# A nanobody against a FeoA family protein

The target was a FeoA family protein from Spirochaetaceae.

Target sequence: MCTLDRLSAGCRGVIDSLQGGNGFISRVSAIGFTPDTVVTMVSRRGRGPVLVWLRDSEVALGRGEAAKITVREVL

Starting nanobody, numbered sequentially along the chain: QVQLQESGGGLVQAGGSLRLSCAASGSYSSISEMGWYRQAPGKQREFVAISGKNGTVTAGSVKGRFTISRDNAKNTVYLQMNSLEPEDTAVYYCNVLIRGGDYWGQGTQVTVSA

All structures and effects on binding described here were predicted by evaluating computer-modelled interfaces, and none was measured.

## CDR3 and target Arg12

The first step was Asp102→Arg in the nanobody's CDR3, where the aspartate formed a salt bridge with target Arg12. Predicted affinity was lower than for the starting design, which remained the reference. The variant could not be placed reliably on the target, probably because an attraction between opposite charges had become a repulsion between two arginines.

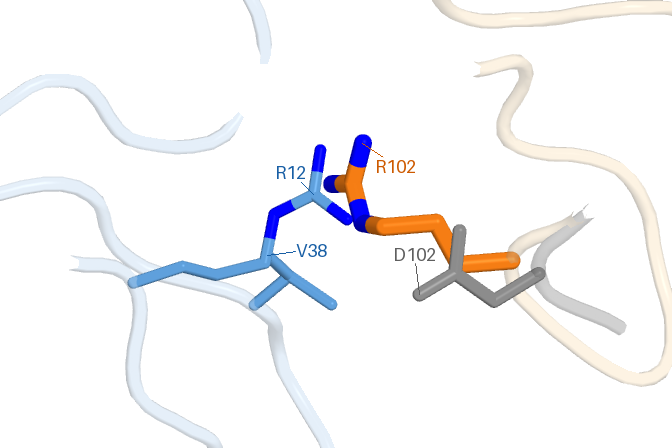
Asp102→Arg overlaid on the reference pose near Arg12 and Val38, with the old side chain in gray, the new one in orange and target residues in blue. Each close-up shows one of several predicted models, with close polar atoms joined by dashes; the text counts only contacts that most of the models share.

Asp102→Gln replaced the same salt-bridging residue with a longer, neutral amide. Computed binding went up, and this design became the reference. Gln102 hydrogen-bonded to target Arg12 and the backbone of Leu75 and packed against Val74, while nanobody Tyr37 gained packing and a backbone hydrogen bond at target Gly10. The wider set of contacts apparently outweighed the lost charge pair.

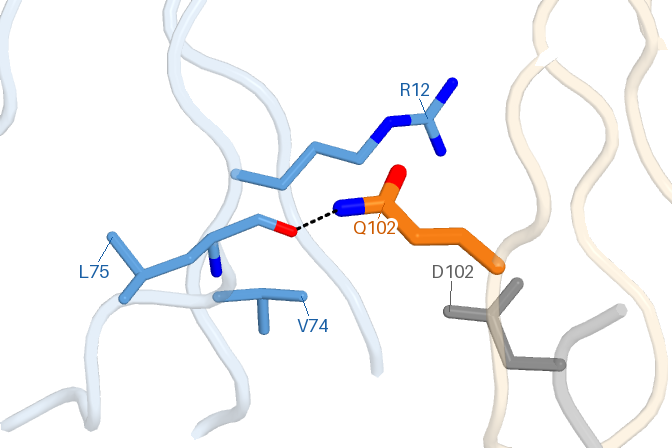
Asp102→Gln with target Arg12, Val74 and Leu75.

Nanobody Asn95, at the base of CDR3, also hydrogen-bonded to target Arg12. Asn95→Trp scored far below the reference and was dropped. No dependable complex emerged; the large indole likely removed the hydrogen bond and crowded the space around the arginine.

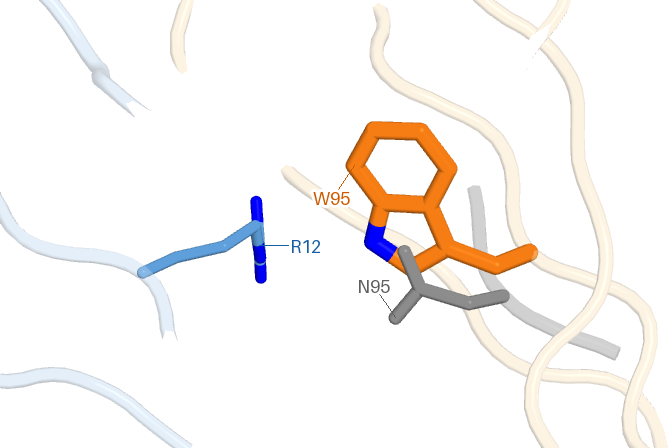
Asn95→Trp with target Arg12.

## The loops facing target Trp53 and Val38

Gly55→Glu added an acidic side chain to CDR2, where the glycine only grazed target Trp53. The result was a large predicted loss, so the glycine stayed. The binding arrangement was uncertain, but repulsion is a plausible cause, since the target presents Asp56 and Glu58 in this region.

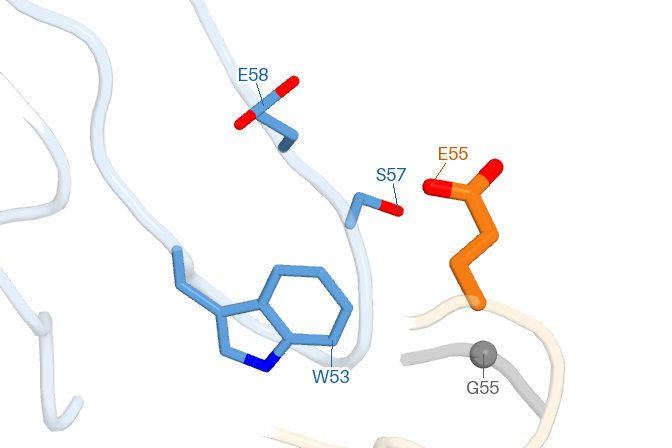
Gly55→Glu with target Trp53, Ser57 and Glu58.

In CDR3, Leu97 rested against target Val38, and the next substitution was Leu97→Met. Predicted affinity was essentially unchanged, and leucine was retained. Methionine kept the Val38 contact and also lay against target Arg12, suggesting that either sizeable nonpolar side chain could cover this spot.

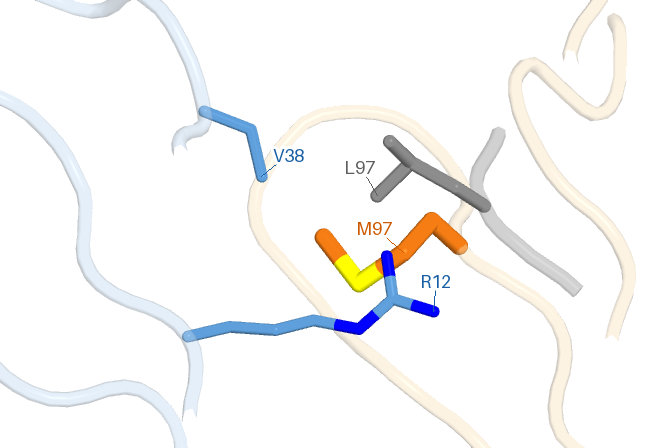
Leu97→Met with target Arg12 and Val38.

Glu33→Val altered a CDR1 residue that, in the reference, formed a salt bridge with target Arg12 and a hydrogen bond with Trp53, while sitting near the like charge of Asp56. It was predicted to diminish binding sharply and was discarded. The model found no convincing placement. Valine can make neither polar interaction, and losing them probably cost much more than any relief from charge repulsion.

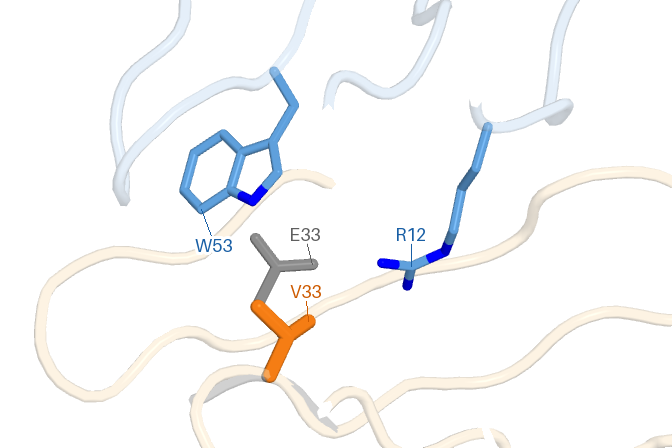
Glu33→Val overlaid on the reference pose, with target Arg12 and Trp53.

Leu97→Ala shortened the nanobody side chain that covered target Val38. Computed binding went down, leaving the reference as it was. The complex was too uncertain to read contacts from, but alanine was presumably too short to bury the valine as leucine and methionine had.

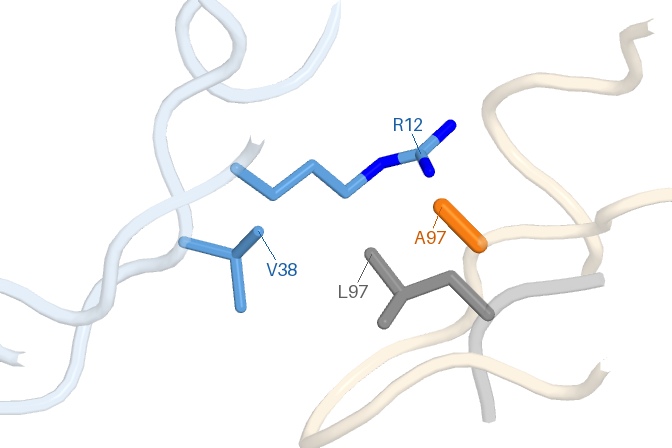
Leu97→Ala with target Arg12 and Val38.

## CDR2 along target Trp53

Nanobody Ile50 sat against target Thr40 and Trp53. With Ile50→Tyr, predicted affinity was much lower, and isoleucine was kept. The variant had no well-defined position on the target. A likely explanation is that the long, rigid tyrosine did not fit a space that suited a compact aliphatic group.

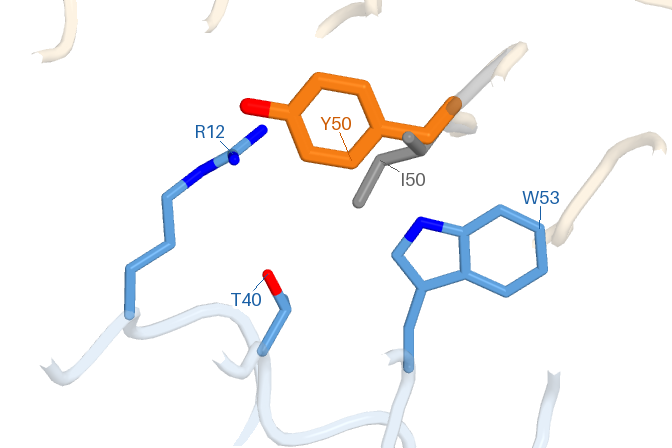
Ile50→Tyr overlaid on the reference pose, with target Arg12, Thr40 and Trp53.

Gly55→Pro returned to the CDR2 glycine that brushed target Trp53. This design scored far below the reference and was set aside, with no trustworthy model of the complex. Proline restricts the backbone and lacks an amide hydrogen, so it may have distorted the turn in which nanobody Lys53 and Asn54 made backbone hydrogen bonds with target Asp56.

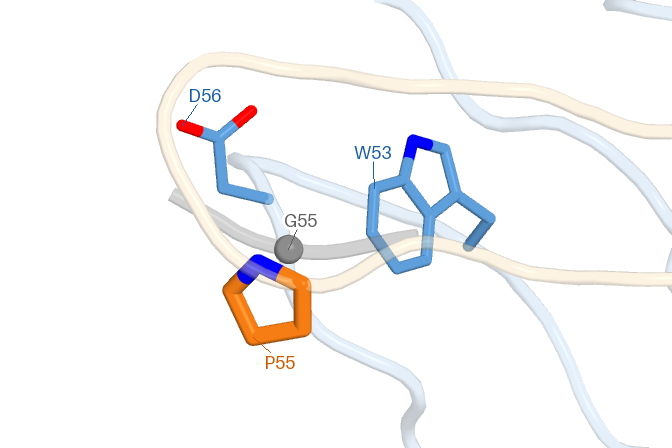
Gly55→Pro overlaid on the reference pose, with target Trp53 and Asp56.

Gly55→Val put a branched, nonpolar side chain at the same light contact with target Trp53. Computed binding fell steeply, and the substitution was not kept. The model could not settle on a complex. Valine branches right beside the backbone and favors extended conformations, which may have been incompatible with this turn.

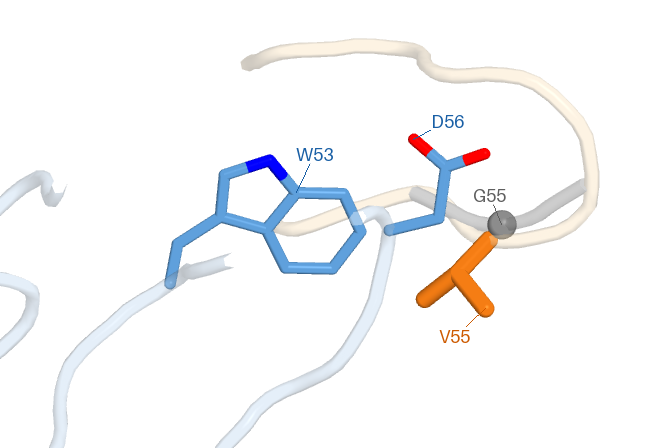
Gly55→Val overlaid on the reference pose, with target Trp53 and Asp56.

Another CDR2 glycine, Gly52, made only glancing contact with target Trp53 and Asp56. Gly52→Ile brought a large predicted loss and was abandoned. No reliable arrangement was found. A residue with little contact does not necessarily have room to grow, and glycine may have been what let this loop lie close to the target.

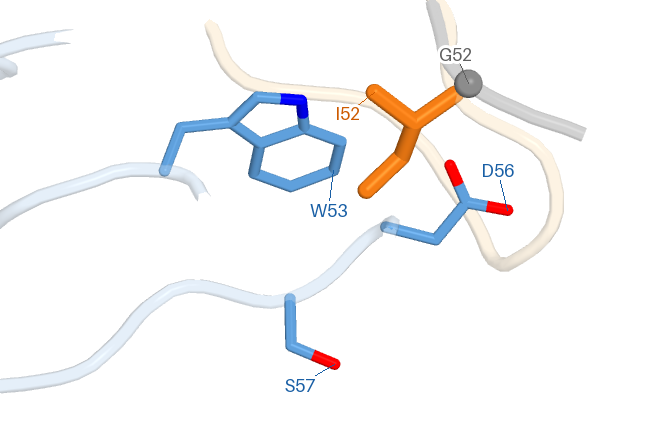
Gly52→Ile overlaid on the reference pose, with target Trp53, Asp56 and Ser57.

Gly52→Val placed a somewhat smaller side chain at that spot beside target Trp53 and Asp56. Predicted affinity was again far lower, the placement was again doubtful, and Gly52 remained. Both replacements branch near the backbone, so either crowding or a strained loop could explain the two results.

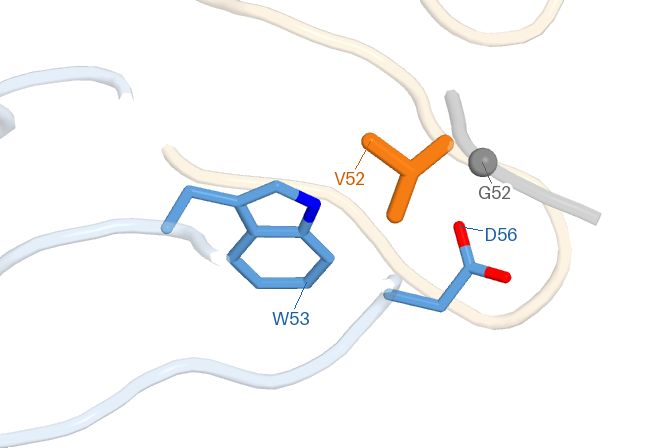
Gly52→Val with target Trp53 and Asp56.

The next step, Gly55→Arg, gave the glycine at the edge of target Trp53 a long, positively charged side chain. It scored about level with the reference and was not adopted. Arg55 packed against target Trp53 and Asp56, made a backbone hydrogen bond with Asp56 and hydrogen-bonded to Ser57, while nanobody Glu33 was no longer close to Asp56.

Position 55 could therefore accept a side chain. Arginine may have been tolerated because it lacks both the backbone constraints of proline and valine and the negative charge of glutamate. The contacts did not explain why it brought no predicted gain.

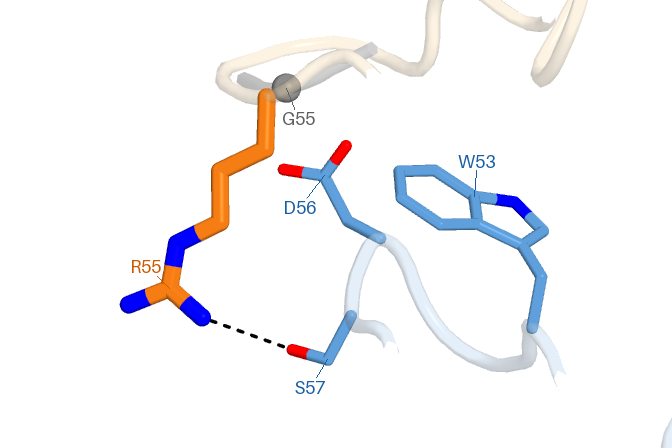
Gly55→Arg with target Trp53, Asp56 and Ser57.

Further along CDR2, Val57 lay on target Val42, Trp53 and Glu58. Val57→Tyr was predicted to boost binding and joined Gln102 in the new reference. Tyrosine kept those contacts and reached target Leu51 as well, probably covering more of the nonpolar patch on these strands. Elsewhere, nanobody Gln102 now packed against target Arg12, and Glu33 lost its close approach to Asp56, which may also have helped.

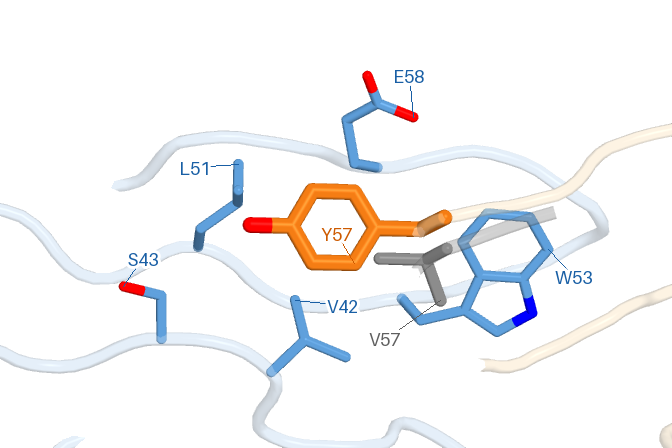
Val57→Tyr with target Val42, Ser43, Leu51, Trp53 and Glu58.

## CDR1 and CDR3 around target Arg12 and Val38

Glu33→Asp shortened the CDR1 acid that linked target Arg12 and Trp53. Predicted affinity was higher, and the substitution was carried into the reference. Aspartate preserved both the salt bridge and the hydrogen bond, although it lay near the like charge of target Asp56. The contacts alone did not account for the improvement; perhaps the shorter side chain gave up less freedom of movement on binding.

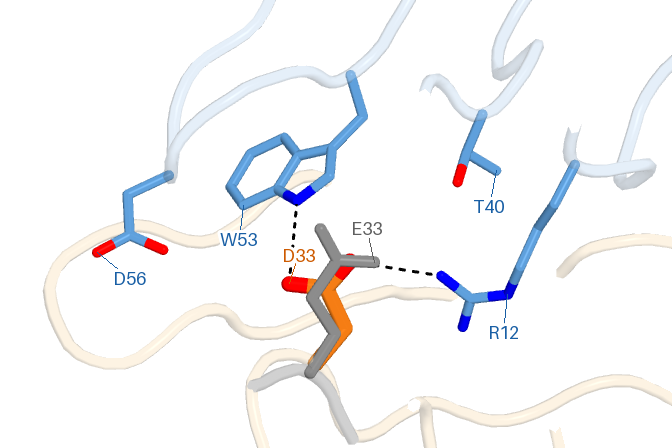
Glu33→Asp with target Arg12, Thr40, Trp53 and Asp56.

In CDR3, Gly100 skimmed target Val14, Val38 and Val74. Gly100→Thr produced a predicted gain and was added to the reference. Threonine packed against Val14 and Val38, while nanobody Phe47 lost its packing against target Gly10. Unlike the CDR2 glycines, this one apparently left room for a small branched side chain to meet nonpolar surface.

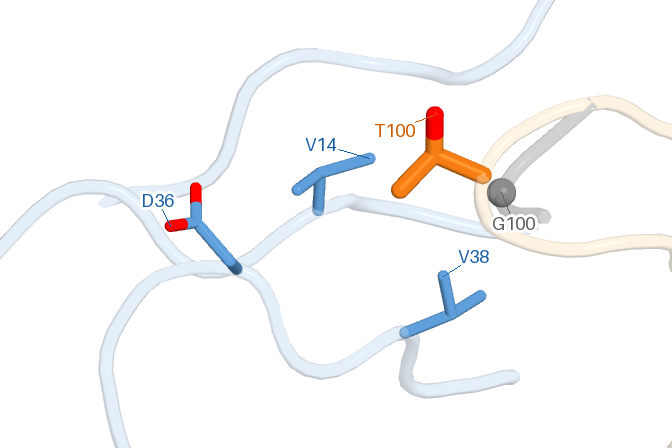
Gly100→Thr with target Val14, Asp36 and Val38.

## The CDR2 turn at target Asp56

Gly55→Pro was tried again in the updated reference, where the glycine lightly touched target Trp53 and Asp56. Computed binding dropped heavily, and the reference stood. Once more there was no credible complex, suggesting that the substitutions accumulated elsewhere could not compensate for a constrained turn.

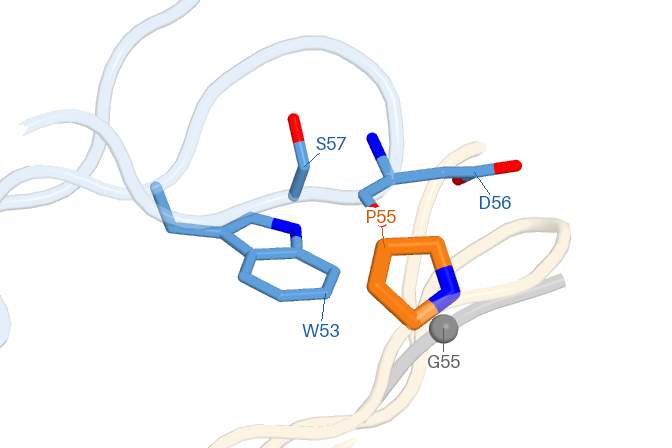
Gly55→Pro overlaid on the updated reference pose, with target Trp53, Asp56 and Ser57.

Asn54→Ser changed the neighboring nanobody residue, which made a backbone hydrogen bond with target Asp56. Predicted affinity held steady, and asparagine was retained. Serine preserved that bond and added a side-chain hydrogen bond to Asp56. Nanobody Gly55 also gained a backbone hydrogen bond there, and Asp33 was no longer near that acid. The added bonds may simply have replaced equally good ones with water.

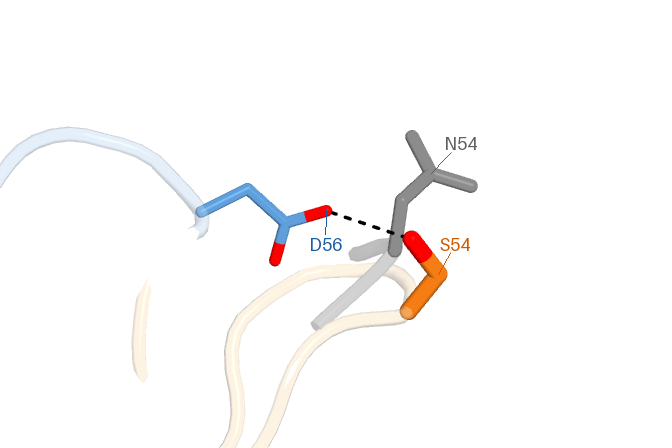
Asn54→Ser with target Asp56.

## The whole interface

The best design carried Glu33→Asp/Val57→Tyr/Gly100→Thr/Asp102→Gln. It scored far above the starting nanobody in predicted binding, and its interface was modelled with confidence.

Final sequence: QVQLQESGGGLVQAGGSLRLSCAASGSYSSISDMGWYRQAPGKQREFVAISGKNGTYTAGSVKGRFTISRDNAKNTVYLQMNSLEPEDTAVYYCNVLIRTGQYWGQGTQVTVSA

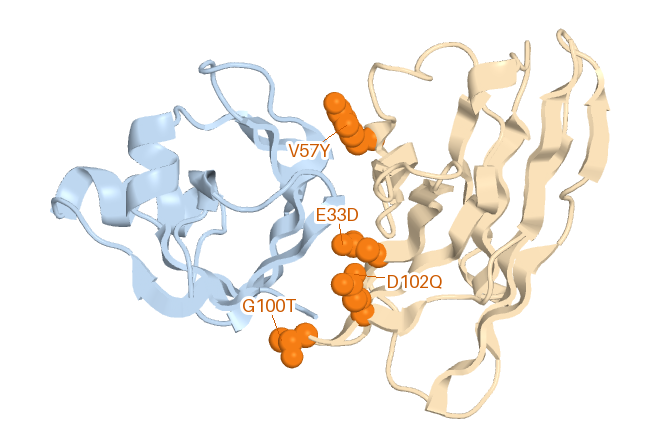
The final complex, with the target in pale blue, the nanobody in pale orange and the side chains that differ from the start as orange spheres.

The predictions favored a polar network around target Arg12. Nanobody position 33 did best with a short acid that also hydrogen-bonded to target Trp53, position 95 with its original asparagine, and position 102 with a glutamine that reached the target loop at Val74. Arginine at 102, valine at 33 and tryptophan at 95 were all disfavored.

On the target's nonpolar surfaces, the models rewarded side chains sized to the available space. Nanobody Tyr57 spanned target Val42, Leu51 and Trp53, whereas position 50, against the same tryptophan, preferred isoleucine to tyrosine. Target Val38 was best covered by leucine or methionine at 97, rather than alanine, together with a threonine at 100 that also met Val14. Nanobody framework residues Tyr37 and Phe47 contacted target Gly10 and Val42, respectively, but were never varied.

Beside target Asp56, the predictions favored preserving the CDR2 turn and the backbone hydrogen bonds at nanobody positions 53 and 54. That meant glycine at 52, asparagine or serine at 54, and glycine or arginine at 55. They argued against isoleucine or valine at 52, and against proline, valine or glutamate at 55.